Substitutions in a minibinder against a Bacillaceae competence protein

The target is a competence protein from Bacillaceae, or possibly one domain of it. Its binding site comprises a strand and the loop that follows, together with an adjacent helical surface. The binder is an 88-residue miniprotein.

Target sequence: MSRILPHYEINERTMALLPSNNISYETIAMETDQTLYIEKTPFEIIKRGCLDNFCSFEGRRESIKYLTGFSRKVPIPISIYRNIFAFPTRALKDWKCGWIFYNHVESIVEDVSRYHQTLVIFKNGNQIKMDVTILELLKQLERTSLIKSLSSGALRS

Starting binder sequence: DDDDSYSLAITVDSTQNDDGTSTVLVVIRLVNRNGFPLIYEFRGEVKSSSELRAVIQYAISLIEEVLGVKVEENDDGSYSVTRSDDDD

Backbone model:
Amino acid sequence: MSRILPHYEINERTMALLPSNNISYETIAMETDQTLYIEKTPFEIIKRGCLDNFCSFEGRRESIKYLTGFSRKVPIPISIYRNIFAFPTRALKDWKCGWIFYNHVESIVEDVSRYHQTLVIFKNGNQIKMDVTILELLKQLERTSLIKSLSSGALRS
Amino acid sequence: DDDDSYSLAITVDSTQNDDGTSTVLVVIRLVNRNGFPLIYEFRGEVKSSSELRAVIQYAISLIEEVLGVKVEENDDGSYSVTRSDDDD
Repeated sequence: MSRILPHYEINERTMALLPSNNISYETIAMETDQTLYIEKTPFEIIKRGCLDNFCSFEGRRESIKYLTGFSRKVPIPISIYRNIFAFPTRALKDWKCGWIFYNHVESIVEDVSRYHQTLVIFKNGNQIKMDVTILELLKQLERTSLIKSLSSGALRS
Repeated sequence: DDDDSYSLAITVDSTQNDDGTSTVLVVIRLVNRNGFPLIYEFRGEVKSSSELRAVIQYAISLIEEVLGVKVEENDDGSYSVTRSDDDD
């Protein structure tokens, strides 16, 4: 770890934003080719990423609720044009809530002999251990896929 | 939407351990509505064939619930997926 950044701009290489209990930084930002340590929380980074892409987090959340009925742990299209979709792993108020970037996910692994041990594997081979069930992640992946399908215009054409 | 389709394959691999347990890997390979290949793995150790079947049923039930599909085991041990007509 070399440098702690005051803020972070979400981009196409962003695979995950993970909360940290480190005194010096709040977020581990995982990119396809590097790991960065950020002073802002994962949710602060998400909200700024939404604004940088021309609509607030709250506006996106309201639109998704209208279109899908999703009201809790809502996956967010940060940028449809850039193919950047992210979903939260827990309730947004939970300090353990991280964000996973849909397009980078390859597989989810659960150890059925050990309680609540779930692994997310990204397309580049990197992986993270999650303290949530595979069911919760499966639901978030499916919800995000629906949001992406709706954004591609299948229903608007 | 009739253009939404899933391709789903389920495989089960088990290996007998020296202590009488079996190491199990249930792999569900999905191509989702966006054409994305996704892999869901359920792995661990089971102490009996009934525990193995419980893991398989657990994995299947999750996929059925999340995707709104029905998964049926064929006579040859393979699995078939159909959409749930009532679960749109």

All structures and binding changes described here are computed, and none is measured in the laboratory. Residues numbered above 100 belong to the target, and all others to the binder.

In the starting model, the binder's third strand pairs with the target strand through backbone hydrogen bonds from I39, E41 and R43. The binder's helix lies against target L135, L138, K139 and E142, while binder residues 32 to 36 reach Y102 and the stretch from E142 to S149. Each mutant is built on and compared with the reference, the best design so far, which is initially the starting binder.

1. E65K. In the binder's helix, E65 forms a salt bridge with target K139. The predicted binding outlook is negative, and the reference is unchanged. K65 rests against L135 without the bridge, and contacts shift elsewhere, including loss of the hydrogen bond from binder N32 to Y102. Replacing an attractive charge pair with neighbouring positive charges probably accounts for the decline.

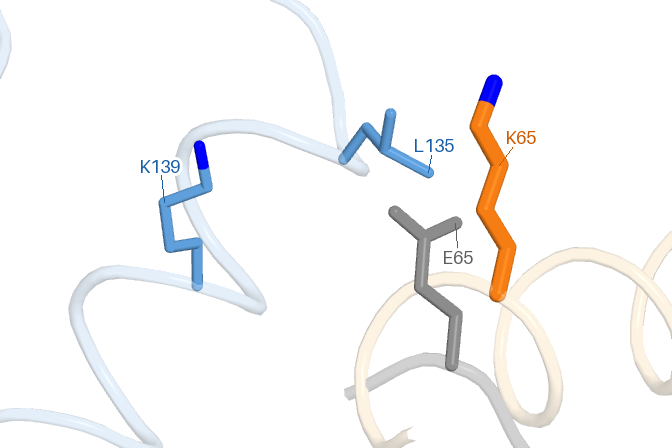
E65K near target L135 and K139, with the old side chain in gray, the new one in orange and target residues in blue. Here and below, any dashes link polar atoms that lie close in one sampled model; the text counts only contacts that most of the models share.

2. D4E/I39L/E65A. Binder loop residue D4 grazes target S149, I39 pairs with the backbone of E106 and I108 and lies against S107, and E65 bridges to K139. Relative to the reference, predicted affinity is greatly lowered, and the mutant is dropped. The model finds no reliable binding mode. Alanine cannot form the salt bridge, and leucine favors strands less than isoleucine does, but the effects cannot be separated.

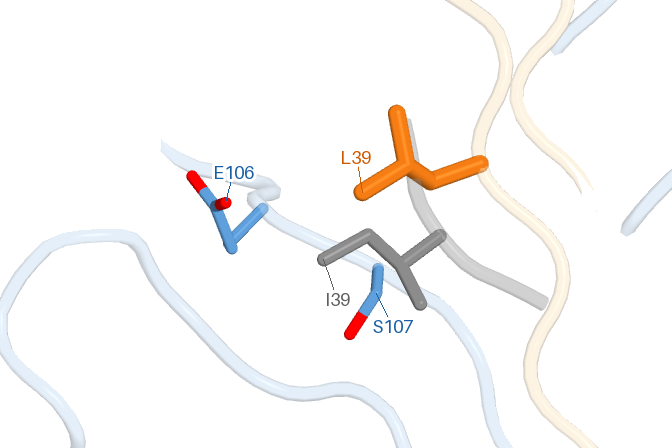
I39L beside target E106 and S107.

3. Y40A. On the binder's pairing strand, Y40 contacts target I108 and L138. The substitution strengthens the modelled interaction, and this mutant becomes the reference. A40 touches only L138, but binder L38 now reaches L138 and L141, and F36 reaches S149. Some polar contacts disappear, including the salt bridge from binder R33 to E142. Removing the bulky ring may let the strand settle more closely against the target's hydrophobic helix face.

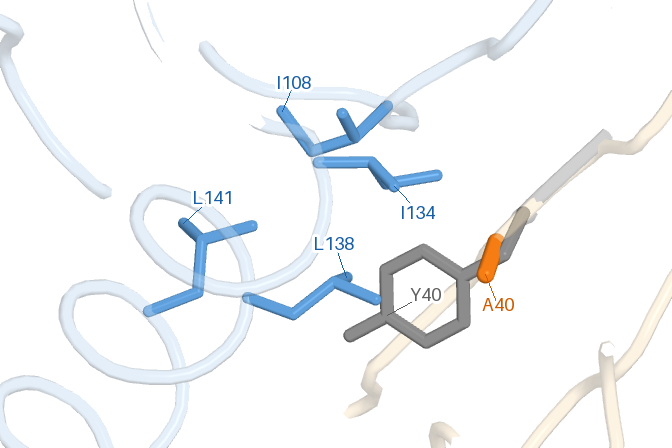
Y40A among target I108, I134, L138 and L141.

4. A40V. Binder A40 sits against target L138. In this model, valine appears to leave the binder worse at binding, so alanine stays. V40 also touches L138, and binder Y6 regains a hydrogen bond to E142, so the contacts do not explain the decline. That alanine ranks above both valine and tyrosine suggests there is little room here.

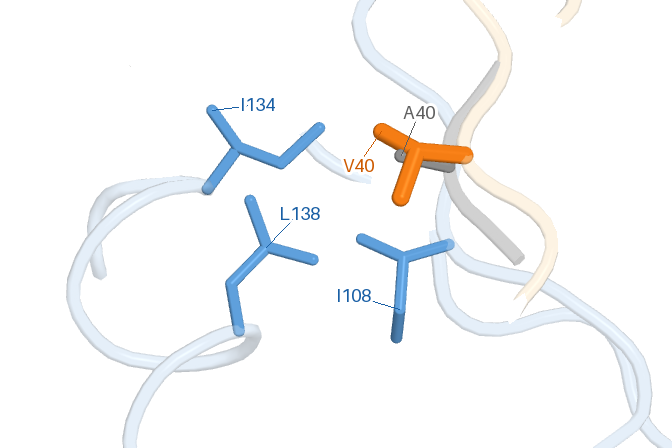
A40V near target I108, I134 and L138.

5. E41A/Y58W/L62R. Binder E41 pairs with the backbone of target I108 and E110, hydrogen-bonds to S107 and lies against V109. In the helix, Y58 hydrogen-bonds to E110 and touches V112, while L62 contacts L135. The mutant is predicted to underperform the reference by a wide margin and is set aside. No dependable complex emerges. Shortening E41, losing the tyrosine hydroxyl and placing a charge against L135 could each contribute.

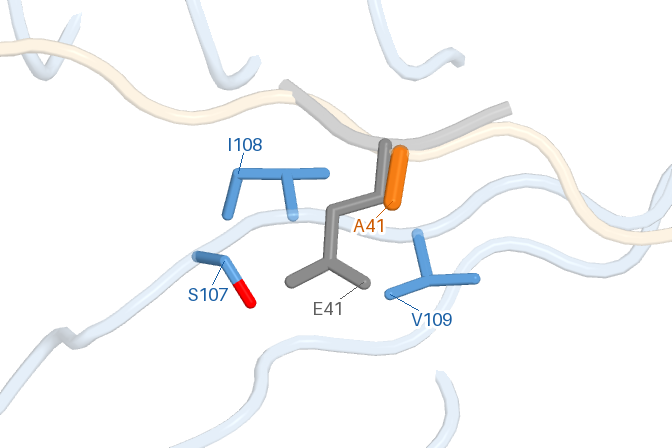
E41A beside target S107, I108 and V109.

6. L38P/E41A/V66I. Binder L38 contacts target L138 and L141, E41 engages the strand from S107 to E110, and V66 in the helix meets L138 and K139. The computed binding outlook is strongly negative, and the reference stands. The binder's placement is uncertain. Proline lacks a backbone NH and may distort the pairing strand. E41A appears in the previous mutant too, but neither isolates it.

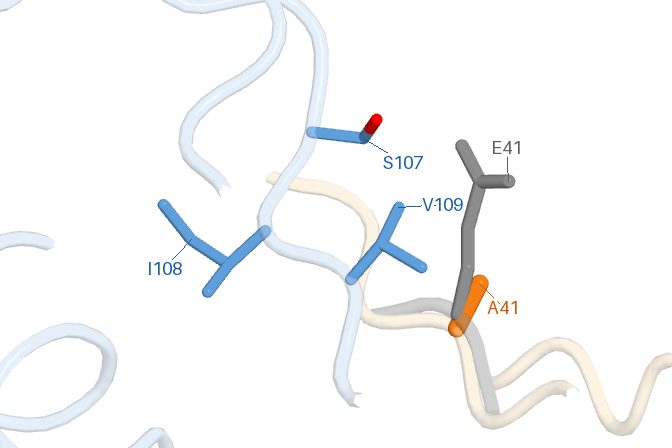
E41A with target S107, I108 and V109.

7. R43V. Binder R43 pairs with the backbone of target E110 and V112, and its side chain lies against V109. Predicted affinity is raised, and R43V joins Y40A in the reference. V43 keeps these contacts and adds packing against D111. Arginine forms no salt bridge here, so a compact, strand-favoring side chain plausibly supports the pairing better than a long, flexible one.

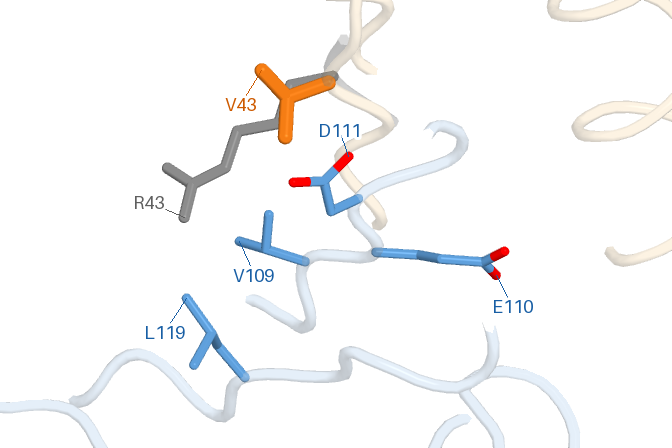
R43V near target V109, E110, D111 and L119.

8. N34L/G44L/V66S. Binder loop residue N34 hydrogen-bonds to target S149, G44 on the pairing strand lightly brushes D111, V112 and S113, and V66 contacts L138, K139 and E142. Together the substitutions greatly weaken the modelled interaction, and none is kept. The binder is not docked with confidence. Leucine may crowd the space beside G44, and serine offers little hydrophobic cover for L138, although neither idea is tested alone.

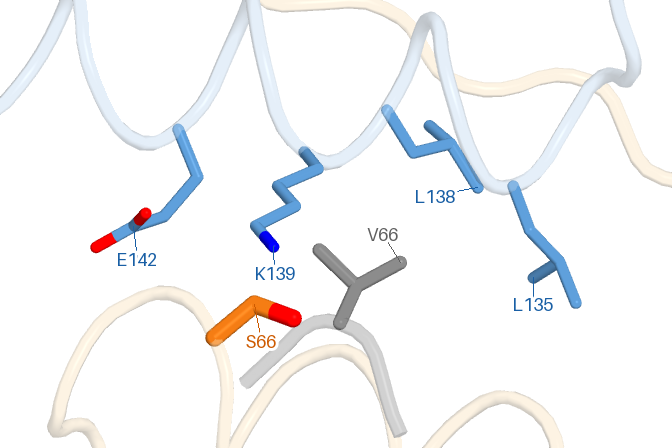
V66S facing target L135, L138, K139 and E142.

9. N32R/E41Q/E45Y. On the binder's second strand, N32 hydrogen-bonds to target S145. E41 engages S107 to E110, and E45 makes a backbone-mediated hydrogen bond with S113. In this model the binder appears much worse at binding, and the reference is retained. R32 trades its hydrogen bond for a salt bridge with E142, Q41 preserves its hydrogen bonds, and Y45 adds packing on S113 and R114. Binder N34 and F36 lose interactions with S149, and V43 leaves D111. These losses hint at a poorer overall fit but do not readily explain so large a drop.

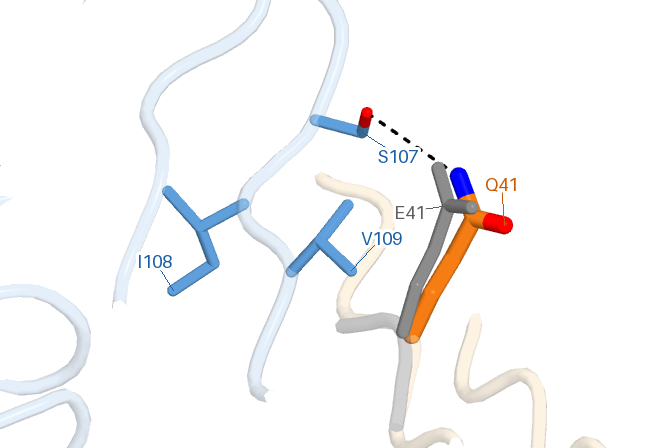
E41Q beside target S107, I108 and V109.

10. F36W/P37D/E45Q. At the start of the binder's pairing strand, F36 contacts target S145, K148 and S149, and P37 only skims Y102. At the other end, E45 bonds with S113. The mutant is predicted to fall far short of the reference and is discarded. W36 keeps S145 but exchanges K148 and S149 for Y102 and L141, D37 has no consistent partner, and Q45 preserves the S113 bond. The larger ring or the loss of proline's rigidity may unsettle this end of the strand.

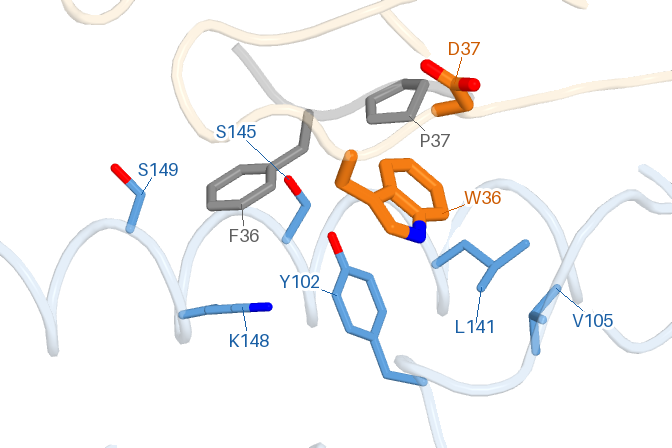
F36W/P37D near target Y102, L141, S145, K148 and S149.

11. V43L. Binder V43 pairs with target E110 and V112 and touches V109 and D111. The predicted binding outlook is neutral, and valine is retained. L43 keeps the backbone bonds and the D111 contact but no longer touches V109. The position seems to accept either aliphatic side chain while the strands stay paired.

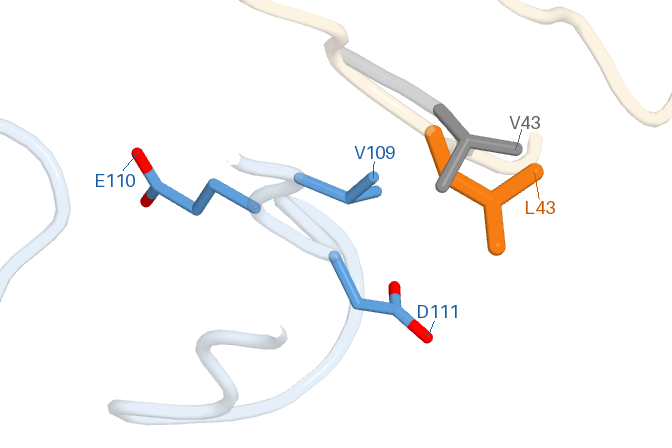
V43L beside target V109, E110 and D111.

12. N34F. Binder N34 lies against target S149 and hydrogen-bonds to it. Predicted affinity is neither appreciably raised nor lowered, so the reference stays. F34 gives up the hydrogen bond and contacts L146 and S149. The added hydrophobic packing may roughly offset the lost polar interaction.

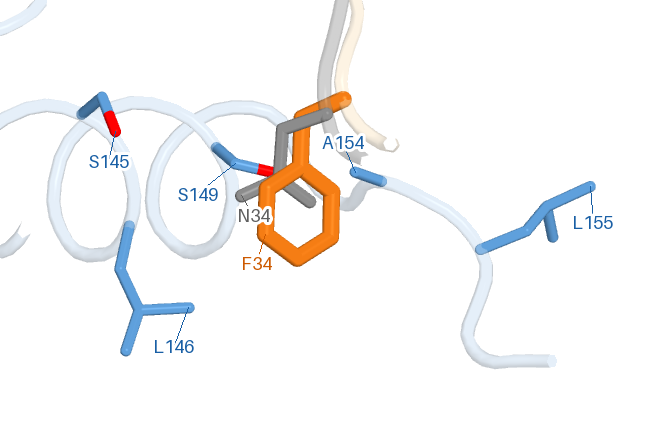
N34F near target S145, L146, S149, A154 and L155.

13. L38K. Binder L38 rests on target L138 and L141. The substitution greatly weakens the modelled interaction and is not kept. In an altered pose, K38 lies against E106 and S107 instead, while binder N32 loses its bond to S145 and F36 leaves S149. The leucine patch probably cannot accommodate a charge, and moving it away appears to disturb neighbouring contacts.

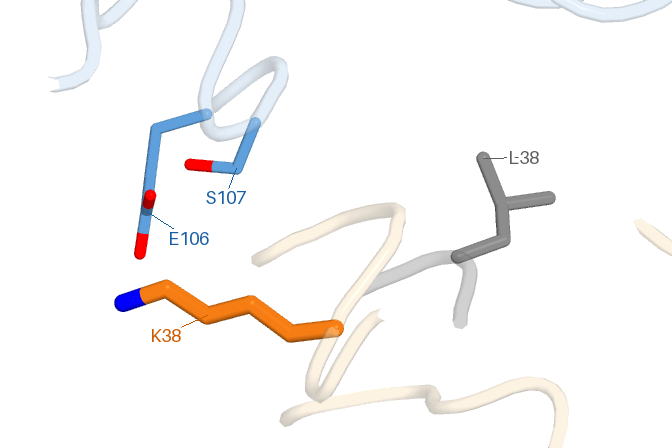
L38K near target E106 and S107, with the old binder overlaid on the new pose.

14. N34S. Binder N34 contacts target S149 through both hydrogen bonding and packing. In this model, serine appears to leave the binder no better or worse at binding, and the reference is unchanged. S34 keeps the hydrogen bond without the packing. Along with N34F, this suggests a permissive loop position.

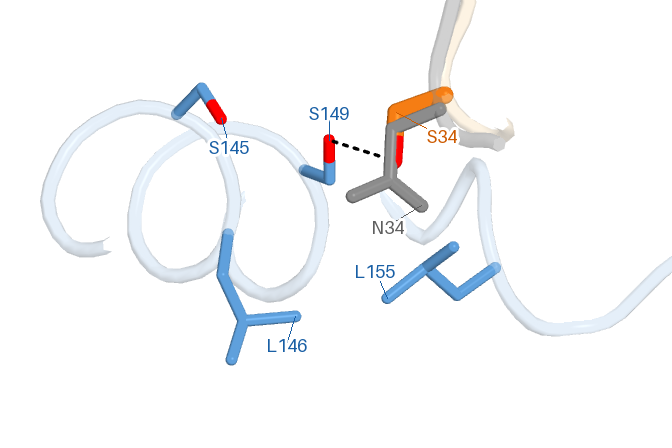
N34S near target S145, L146, S149 and L155.

15. N34F/F36D/L38M. Binder N34 bonds to target S149, F36 contacts S145, K148 and S149, and L38 covers L138 and L141. The mutant is predicted to outperform the reference and replaces it. F34 lies against S145, L146 and S149. D36 hydrogen-bonds to Y102 and S145 and forms a salt bridge with K148, while M38 keeps the leucine contacts and extends to E142. A carboxylate plausibly suits this polar cluster, and methionine preserves hydrophobic cover. Because N34F alone is neutral, the gain probably requires at least one of the other substitutions, but neither is isolated.

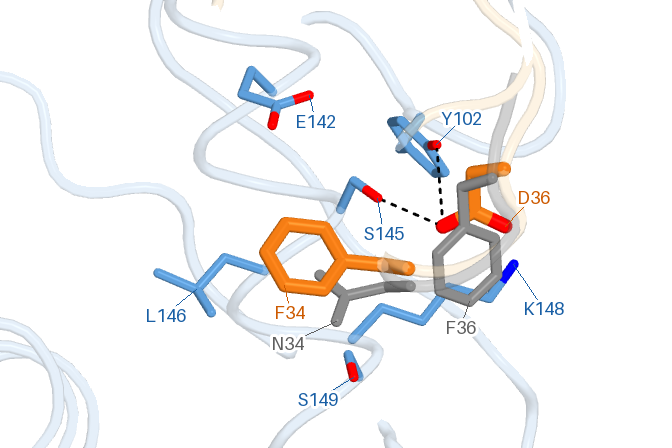
F36D and N34F among target Y102, E142, S145, L146, K148 and S149.

The best design overall is N34F/F36D/L38M/Y40A/R43V. It is predicted to bind far better than the starting binder, and its interface is modelled with confidence.

Final binder sequence: DDDDSYSLAITVDSTQNDDGTSTVLVVIRLVNRFGDPMIAEFVGEVKSSSELRAVIQYAISLIEEVLGVKVEENDDGSYSVTRSDDDD

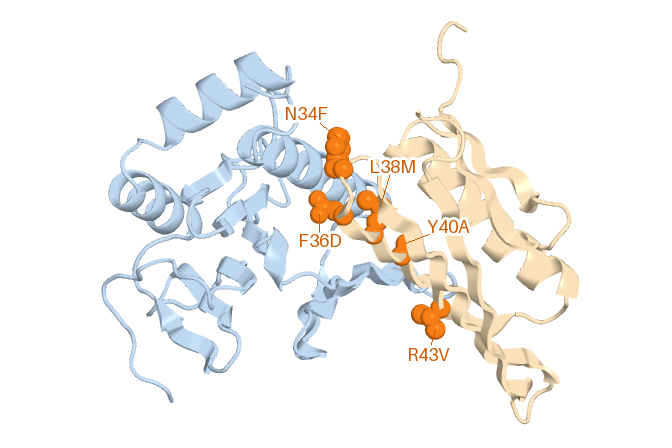
The final complex, with the target in pale blue, the binder in pale orange and side chains that differ from the start as orange spheres.

For this target, the predictions favor a binder strand whose positions 39, 41 and 43 pair with target I108, E110 and V112. They favor alanine at 40, valine or leucine at 43, and leucine or methionine at 38 to cover L138 and L141. An acidic residue at 65 suits K139. Aspartate at 36 fits among Y102, S145 and K148, though its support comes only from a combined mutant, while position 34 tolerates asparagine, serine or phenylalanine. The best model also retains binder F42, V55, L62 and V66 against the target's hydrophobic surface, and hydrogen bonds from N32, E41 and Y58, none of which is tested alone. The clearest things to avoid, according to the predictions, are lysine at 38 or 65, larger side chains at 40, and arginine at 43.